# Editing a minibinder against EutP

The target is ethanolamine utilization protein EutP from Eubacteriales.

Target sequence: MRKKRIMVVGPKGCGKTSLVNKINDYDGPLRRTQDTIYGKHTIDVPSAYIENAWMYKHMIALAQDAWCMVVMVDRSKRAQVYSHGFARAFQCLAVGVISKCDLPSENEEHCVRQLKTIGVQEPYFRISNEEGTGIRELIRYLFELKER

Starting binder sequence: QSIAAVIHRMLADPDIGKRLSEATGGKLSEEEANGVLVYFYALYLGEDIDDPLPNQFEPKEDASEERKAMYERILRLAAEHRDTFRRVIRQYQ

A model of the two together, with the target as the first chain:
């Protein structure tokens, strides 16, 4: 059976919930958000999961229904929240997203290096929820990739 | 089917931690069994792709002593229960 969802992971405060909502609204009405894992098009992984090694089993289990995983990094911070090789443990395609790109670019190179280190290959999508930049291009790319 | 592929399938089973815990005679909690299973997944996956992968418990250089102790515990539990885990994994092949 064809996998139906995009799994979204990211550190606390990176803009994950806003992006998840926009993905789920791609072809439907705006949904009032509850803290749920499953949306129409998404698996919204709680940010605490990537910081807790004991939760990795649960992330791998959630990914079984995902054809793609969006891995977010926060350009406003230098935090490294993913383990080395993180993306290699998942069997779906990984897409890298650098959030908060309306802020100064001093952390841009660090974000790119982090994505490479955890096993996510280019292209990387730069977005800003505050300015709304890059989000439409990312969502179009994801849904076009699904149709291949 | 590779061992990593079998473990990947086992990780989707919501009861796998309970089954592995029971297979150890209760010596591992469900949480510990889940952690050790993911450790073996990373190990066998690294063999399949010919690229050793750090597991999810591997601490960074500046990690707390508690984080380092957790990793040492997982390594010990994996070594101690390897045969039991291999036996259960074979049942899923």
């Amino acid at each position: 059976m064809r996998k139906k969802r995009i799994m979204v992971v990211g550190p606390k405060g990176c803009g994950k919930t806003s992006l998840v909502n926009k993905i789920n609204d791609y072809d439907g009405p705006l949904r009032r958000t509850q803290d749920t894992i499953y949306g129409k098009h998404t698996i919204d992984v709680p940010s605490a999961y990537i910081e807790n090694a004991w939760m990795y089993k649960h992330m791998i289990a959630l990914a079984q229904d995902a054809w793609c995983m969006v891995v977010m990094v926060d350009r406003s911070k230098r935090a490294q929240v993913y383990s080395h090789g993180f993306a290699r443990a998942f069997q779906c395609l990984a897409v890298g997203v650098i959030s908060k790109c309306d802020l100064p670019s001093e952390n841009e190179e660090h974000c790119v290096r982090q994505l490479k280190t955890i096993g996510v290959q280019e292209p990387y999508f730069r977005i800003s929820n505050e300015e709304g930049t890059g989000i439409r291009e990312l969502i179009r790319y994801l849904f076009e990739l699904k149709e291949r | 089917q590779s061992i990593a592929a079998v473990i990947h399938r086992m990780l989707a089973d919501p009861d796998i931690g309970k089954r592995l815990s029971e297979a150890t005679g209760g010596k591992l909690s469900e949480e510990e069994a889940n952690g050790v299973l993911v450790y073996f997944y990373a190990l066998y996956l690294g063999e399949d792709i010919d690229d050793p992968l750090p597991n999810q418990f591997e601490p960074k250089e500046d990690a707390s002593e508690e984080r380092k102790a957790m990793y040492e515990r997982i390594l010990r539990l994996a070594a101690e229960h390897r045969d039991t885990f291999r036996r259960v994994i074979r049942q899923y092949q």

All structures and binding outcomes here are computed predictions, with no experiment behind them.

## Asparagine 34 to aspartate, isoleucine 49 to phenylalanine

Q: What do these edits, in the binder's helix 3 and a loop, do?

A: They are predicted to destabilize the complex greatly. Asn34 rests against the target's Lys57, and Ile49 only grazes its Arg88. The variant has no reliable docked structure, so contacts cannot explain the loss.

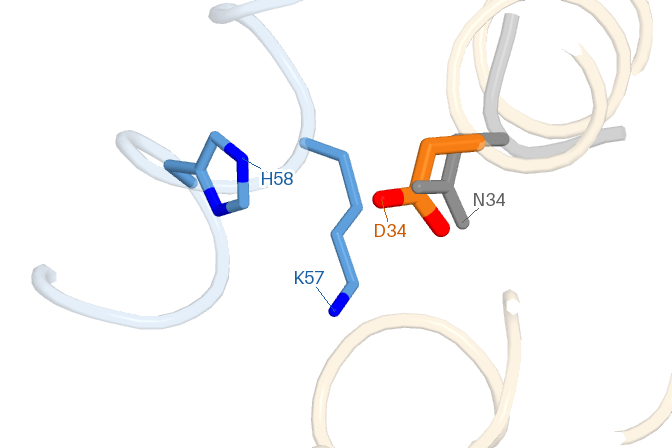
Asparagine 34 to aspartate near the target's Lys57 and His58, with the old side chain gray, the new orange and target residues blue. Each close-up shows one of several predicted models, with close polar atoms joined by dashes; a bond that most other predictions lack is treated as absent in the text.

## Leucine 77 to tyrosine

Q: How does tyrosine fare in helix 4?

A: Computed binding goes down. Neither side chain keeps a steady hold on the target, so any cause is probably indirect.

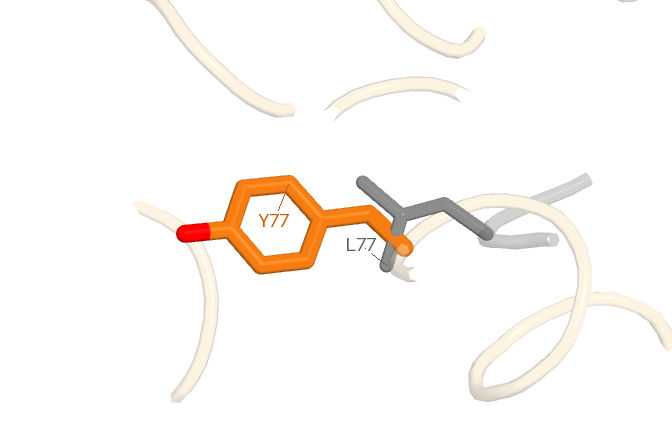
Leucine 77 to tyrosine, with no target residue near enough to draw.

## Glutamate 31 to leucine

Q: What happens when this helix 3 position turns hydrophobic?

A: Computed binding stays about level, and the edit is not kept. Both side chains lie against the target's Trp54, suggesting that this contact tolerates either chemistry.

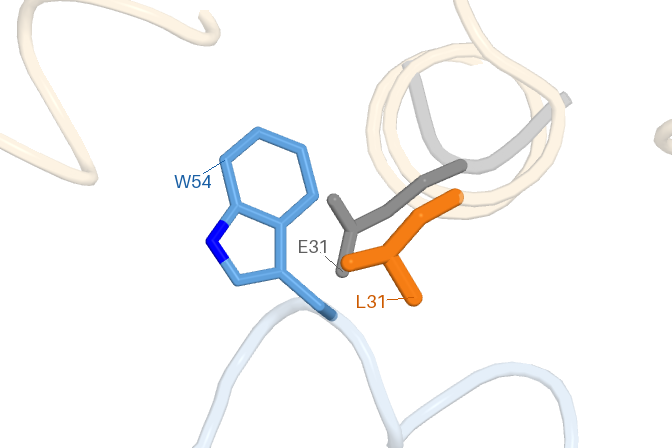
Glutamate 31 to leucine beside the target's Trp54.

## Lysine 60 to alanine, methionine 70 to glutamine

Q: What follows from a shorter loop residue and an amide in helix 4?

A: Computed binding rises sharply, and this variant becomes the parent sequence. Ala60 trades lysine's hydrogen bond to the backbone of the target's Gln80 for simple packing. Gln70 retains methionine's contact with the target's Trp54, while adding hydrogen bonds to its Asn52 and Ala53 backbone. An amide plausibly suits this polar edge, though the two edits share the credit.

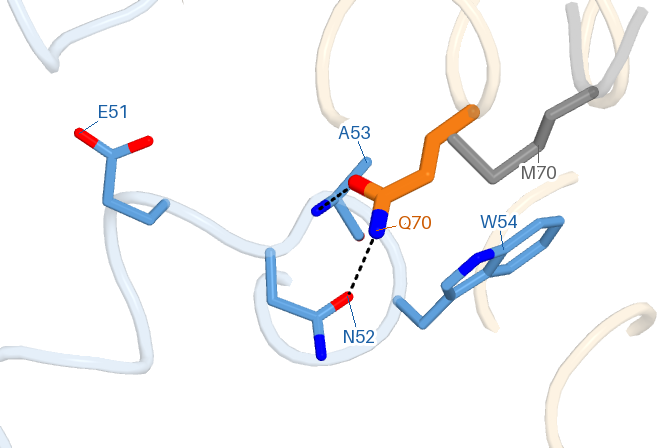
Methionine 70 to glutamine near the target's Asn52, Ala53 and Trp54.

## Arginine 67 to serine, glutamine 70 to histidine

Q: How do serine and histidine fare together in helix 4?

A: The pair is predicted to destabilize the complex severely. Serine exchanges arginine's packing on the target's Ala53 for hydrogen bonds to its Asn52 and Glu51 backbone. Histidine still touches the target's Trp54 but loses glutamine's hydrogen bonds, perhaps because a rigid ring cannot match their geometry.

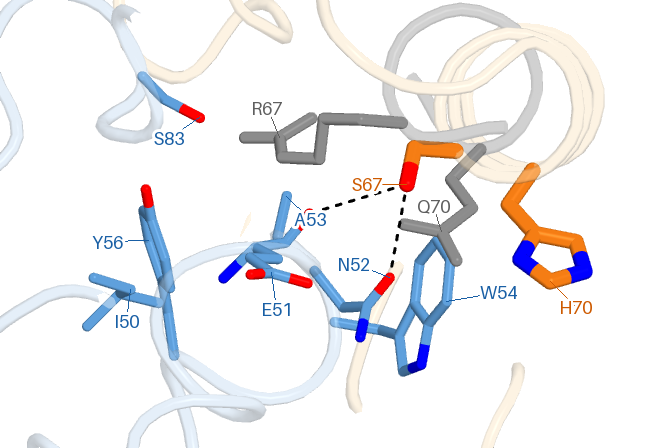
Arginine 67 to serine and glutamine 70 to histidine near the target's Glu51, Asn52, Ala53 and Trp54.

## Glycine 35 to methionine, arginine 67 to phenylalanine

Q: What does hydrophobic bulk do in helices 3 and 4?

A: Computed binding falls steeply. Met35 meets the target's Trp54, which glycine hardly reaches, and Phe67 spreads from its Ala53 onto Glu51, Asn52 and Tyr56. However, the binder's His8 and Gln70 lose hydrogen bonds to the target's Gln64 and Asn52, respectively. The bulk may unseat the binder.

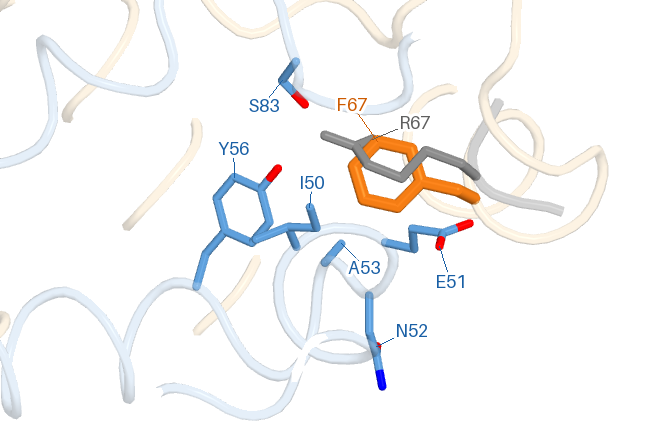
Arginine 67 to phenylalanine near the target's Glu51, Asn52, Ala53 and Tyr56.

## Tyrosine 41 to isoleucine, phenylalanine 57 to asparagine

Q: What if helix 3 and a loop each give up an aromatic ring?

A: The complex is predicted to be far less stable, with no dependable binding arrangement. In the parent sequence, Tyr41 touches the target's Ile60 and Ala89 and hydrogen-bonds to the latter's backbone, while Phe57 covers its Ala53 and Tyr56. Isoleucine lacks the hydroxyl and asparagine the hydrophobic face, so either could be responsible.

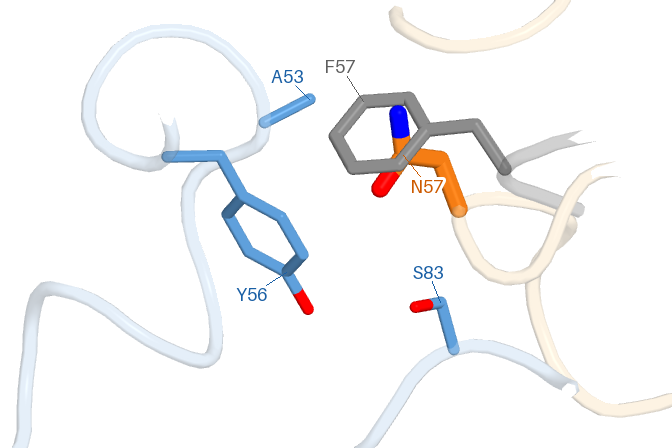
Phenylalanine 57 to asparagine, overlaid on the parent's pose, near the target's Ala53, Tyr56 and Ser83.

## Aspartate 13 to lysine, glutamine 70 to lysine

Q: How do lysines fare in a loop and helix 4?

A: Computed binding drops a long way. Residue 13 keeps its backbone hydrogen bond to the target's Lys57, although like charges now sit close. Lys70 retains only the contact with the target's Trp54. As with histidine, losing glutamine's hydrogen bonds may contribute.

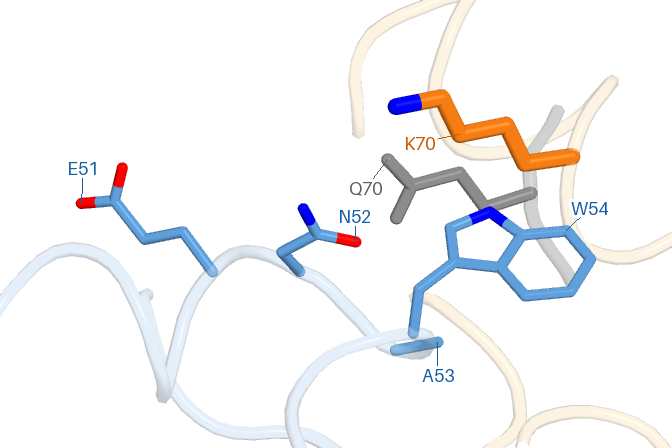
Glutamine 70 to lysine near the target's Asn52, Ala53 and Trp54.

## Glycine 35 to aspartate, glutamate 61 to serine

Q: What comes of aspartate in helix 3 and serine in a loop?

A: They are predicted to destabilize the complex heavily, leaving its arrangement uncertain. Glu61 has no lasting target contact, whereas Gly35 just brushes the target's Trp54. Together with the methionine variant, this hints at limited room at position 35, though neither edit is tested alone.

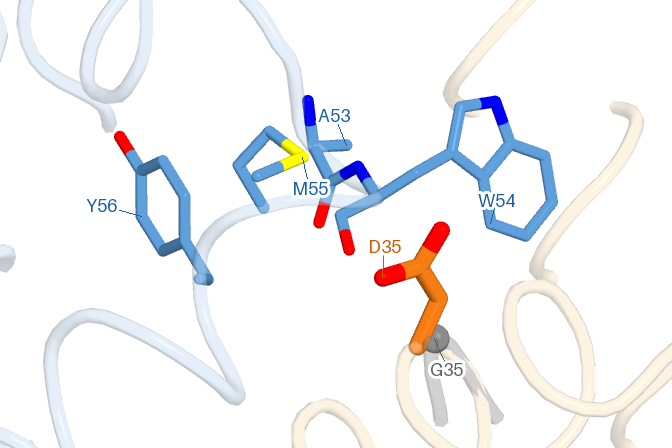
Glycine 35 to aspartate, overlaid on the parent's pose, near the target's Ala53, Trp54 and Tyr56.

## Alanine 12 to leucine

Q: What does a larger side chain do here in helix 1?

A: It is predicted to stabilize the complex and joins the parent sequence. Like alanine, leucine rests on the target's Gln64, probably burying more surface. The binder's Ile49 also gains contact with the target's Arg88.

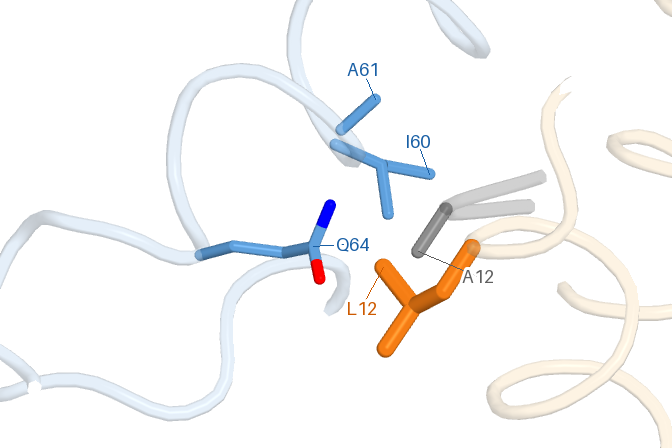
Alanine 12 to leucine near the target's Ile60, Ala61 and Gln64.

## Leucine 11 to methionine, proline 59 to isoleucine

Q: How do these hydrophobic swaps in helix 1 and a loop perform?

A: Computed binding goes down. Met11 preserves leucine's contacts with the target's Lys57 and Ile60, while Ile59 loses proline's faint touch on its Ser83. The binder's Asp13 and Phe57 lose backbone hydrogen bonds to the target's Lys57 and His84, respectively. Proline may have helped shape the loop.

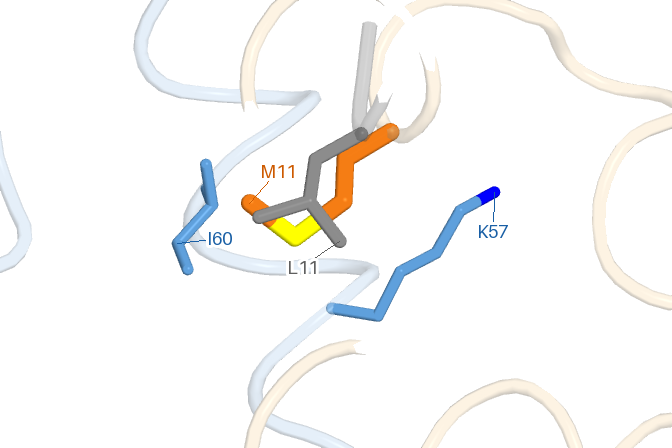
Leucine 11 to methionine beside the target's Lys57 and Ile60.

## Arginine 67 to glutamate

Q: What does reversing this helix 4 charge do?

A: It is predicted to destabilize the complex. The side chain moves from the target's Ala53 to its Glu51, where the two negative charges likely repel.

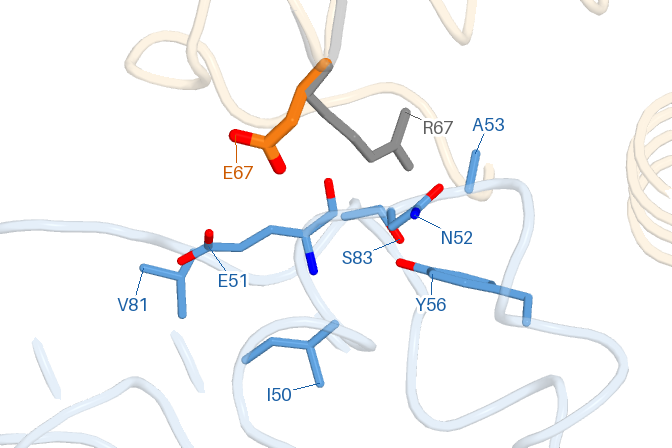
Arginine 67 to glutamate near the target's Glu51 and Ala53.

## Leucine 11 to proline

Q: How does proline fare in helix 1?

A: Computed binding declines sharply. Proline still touches the target's Ile60 but loses leucine's contact with its Lys57. Lacking a backbone NH, it may also distort the helix.

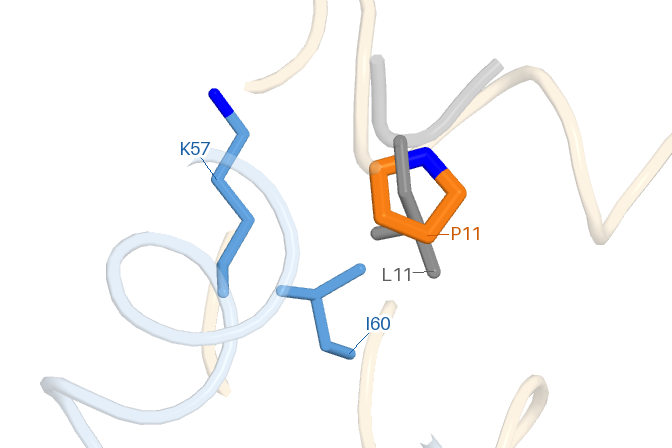
Leucine 11 to proline beside the target's Lys57 and Ile60.

## Alanine 42 to tyrosine, glutamate 58 to arginine

Q: What do a ring in helix 3 and a reversed loop charge bring?

A: Computed binding goes up, and both edits enter the parent sequence. Where alanine has no steady contact, Tyr42 reaches the target's Tyr56, Phe86 and Ala89 and hydrogen-bonds to the Phe86 backbone. Arg58 keeps glutamate's backbone pairing with the target's His84 and adds another bond to it from its own backbone. Filling an aromatic patch is a plausible benefit, but neither edit is isolated.

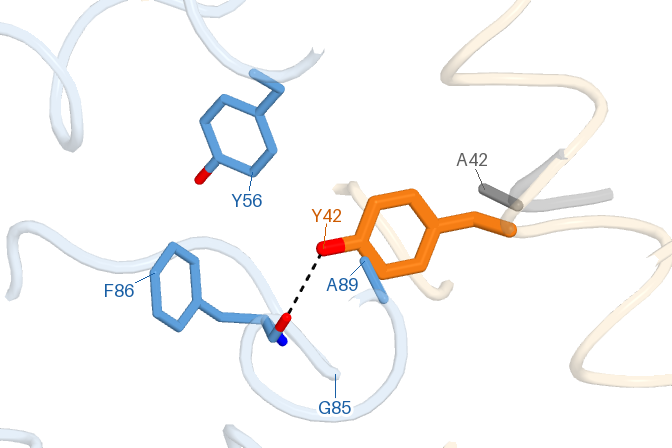
Alanine 42 to tyrosine among the target's Tyr56, Phe86 and Ala89.

## Leucine 45 to tyrosine, arginine 58 to methionine

Q: What results from tyrosine in helix 3 and methionine in the loop?

A: The pair is predicted to destabilize the complex. Tyr45 lies against the target's Arg88, as leucine does. Met58 keeps the backbone pairing with the target's His84 but drops the additional bond, a modest change that may not explain the decline.

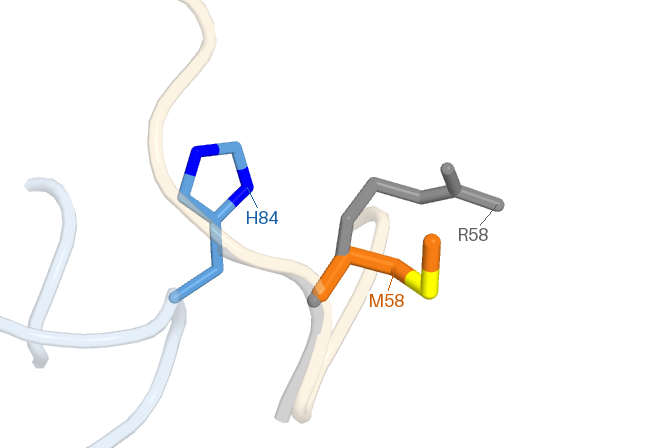
Arginine 58 to methionine beside the target's His84.

## Histidine 8 to aspartate, leucine 45 to alanine

Q: How do smaller residues fare in helices 1 and 3?

A: Computed binding goes far down. Asp8 replaces histidine's packing on the target's Gln91 with a hydrogen bond, while Ala45 loses leucine's hold on its Arg88. The binder's Tyr41 and Tyr42 also shed contacts, suggesting that the surrounding patch loosens.

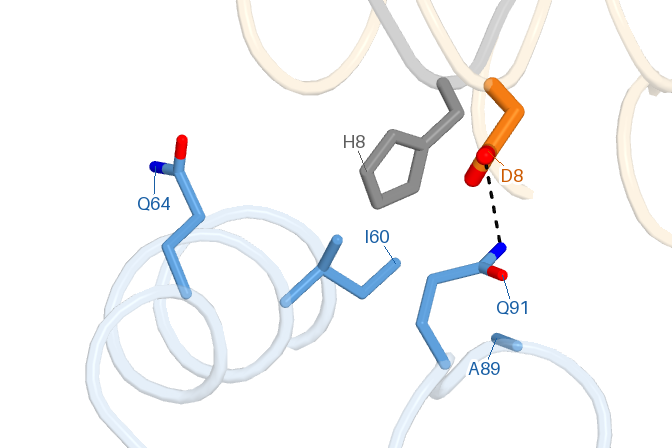
Histidine 8 to aspartate near the target's Gln64 and Gln91.

## Arginine 58 to glutamine, alanine 60 to tyrosine

Q: What do these two edits within one loop do?

A: They are predicted to destabilize the complex. Tyr60 extends alanine's contact with the target's Gln80 to its His84 and Thr117, but Gln58 loses arginine's hydrogen bonds to that histidine. Since those involve the binder's backbone, the new ring may be displacing the loop.

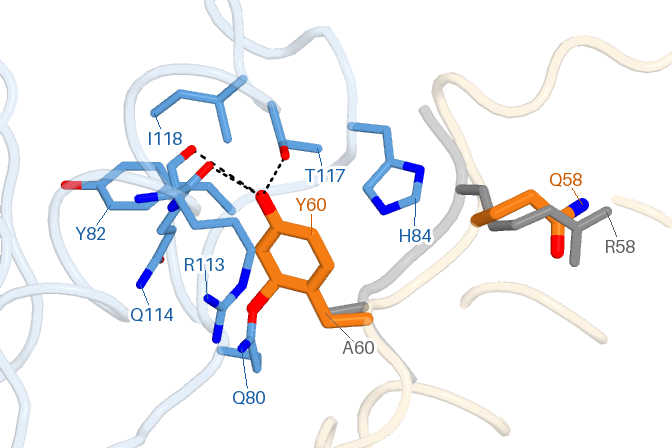
Arginine 58 to glutamine and alanine 60 to tyrosine near the target's Gln80, His84 and Thr117.

## Arginine 67 to valine

Q: What happens with a small, neutral side chain here in helix 4?

A: Predicted stability is essentially unchanged, and the parent sequence stays. Valine touches the target's Glu51 instead of its Ala53. Positive charge thus seems dispensable here, even though glutamate is disfavored.

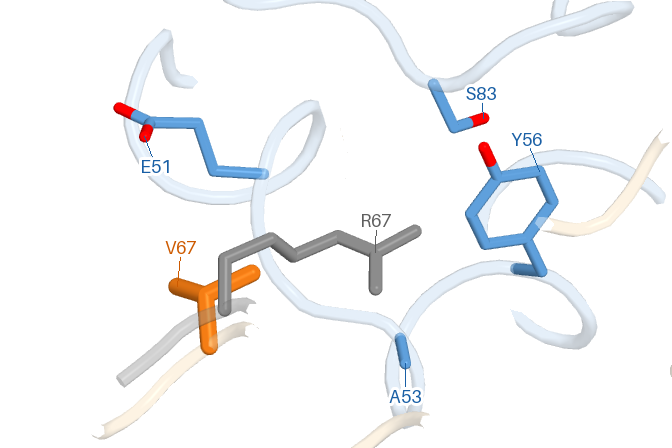
Arginine 67 to valine near the target's Glu51 and Ala53.

## The final design

The best design carries alanine 12 to leucine, alanine 42 to tyrosine, glutamate 58 to arginine, lysine 60 to alanine and methionine 70 to glutamine. Its modelled interface is confident, and its computed binding is far above that of the start.

Final binder sequence: QSIAAVIHRMLLDPDIGKRLSEATGGKLSEEEANGVLVYFYYLYLGEDIDDPLPNQFRPAEDASEERKAQYERILRLAAEHRDTFRRVIRQYQ

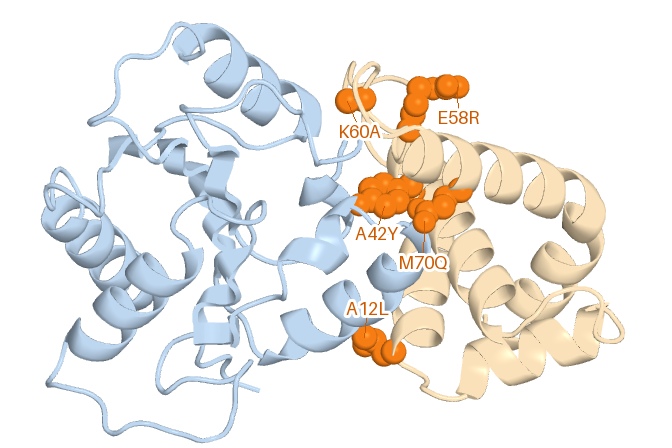
The final complex, with the target pale blue, the binder pale orange and the changed side chains as orange spheres.

## What EutP wants from a binder

The predictions favor aromatic residues at binder positions 41, 42 and 57, covering the target's Ala53, Tyr56, Ile60, Phe86 and Ala89, with both tyrosines hydrogen-bonding to its backbone. They favor leucines at 11, 12 and 45, against the target's Lys57, Gln64 and Arg88, respectively. At 70 they prefer glutamine, which touches the target's Trp54 while bonding to its Ala53 backbone. The binder's Asp51 supplies a salt bridge to the target's Arg88, and the loop through Arg58 and a small Ala60 pairs with the target's His84 backbone.

The predictions argue against proline at 11, glutamate at 67 and tyrosine at 77. Less certainly, since the evidence comes from paired edits, they disfavor enlarging Gly35, shrinking Leu45, and removing the rings at 41 and 57. Added contacts tend not to help computed binding when existing hydrogen bonds are lost along the way.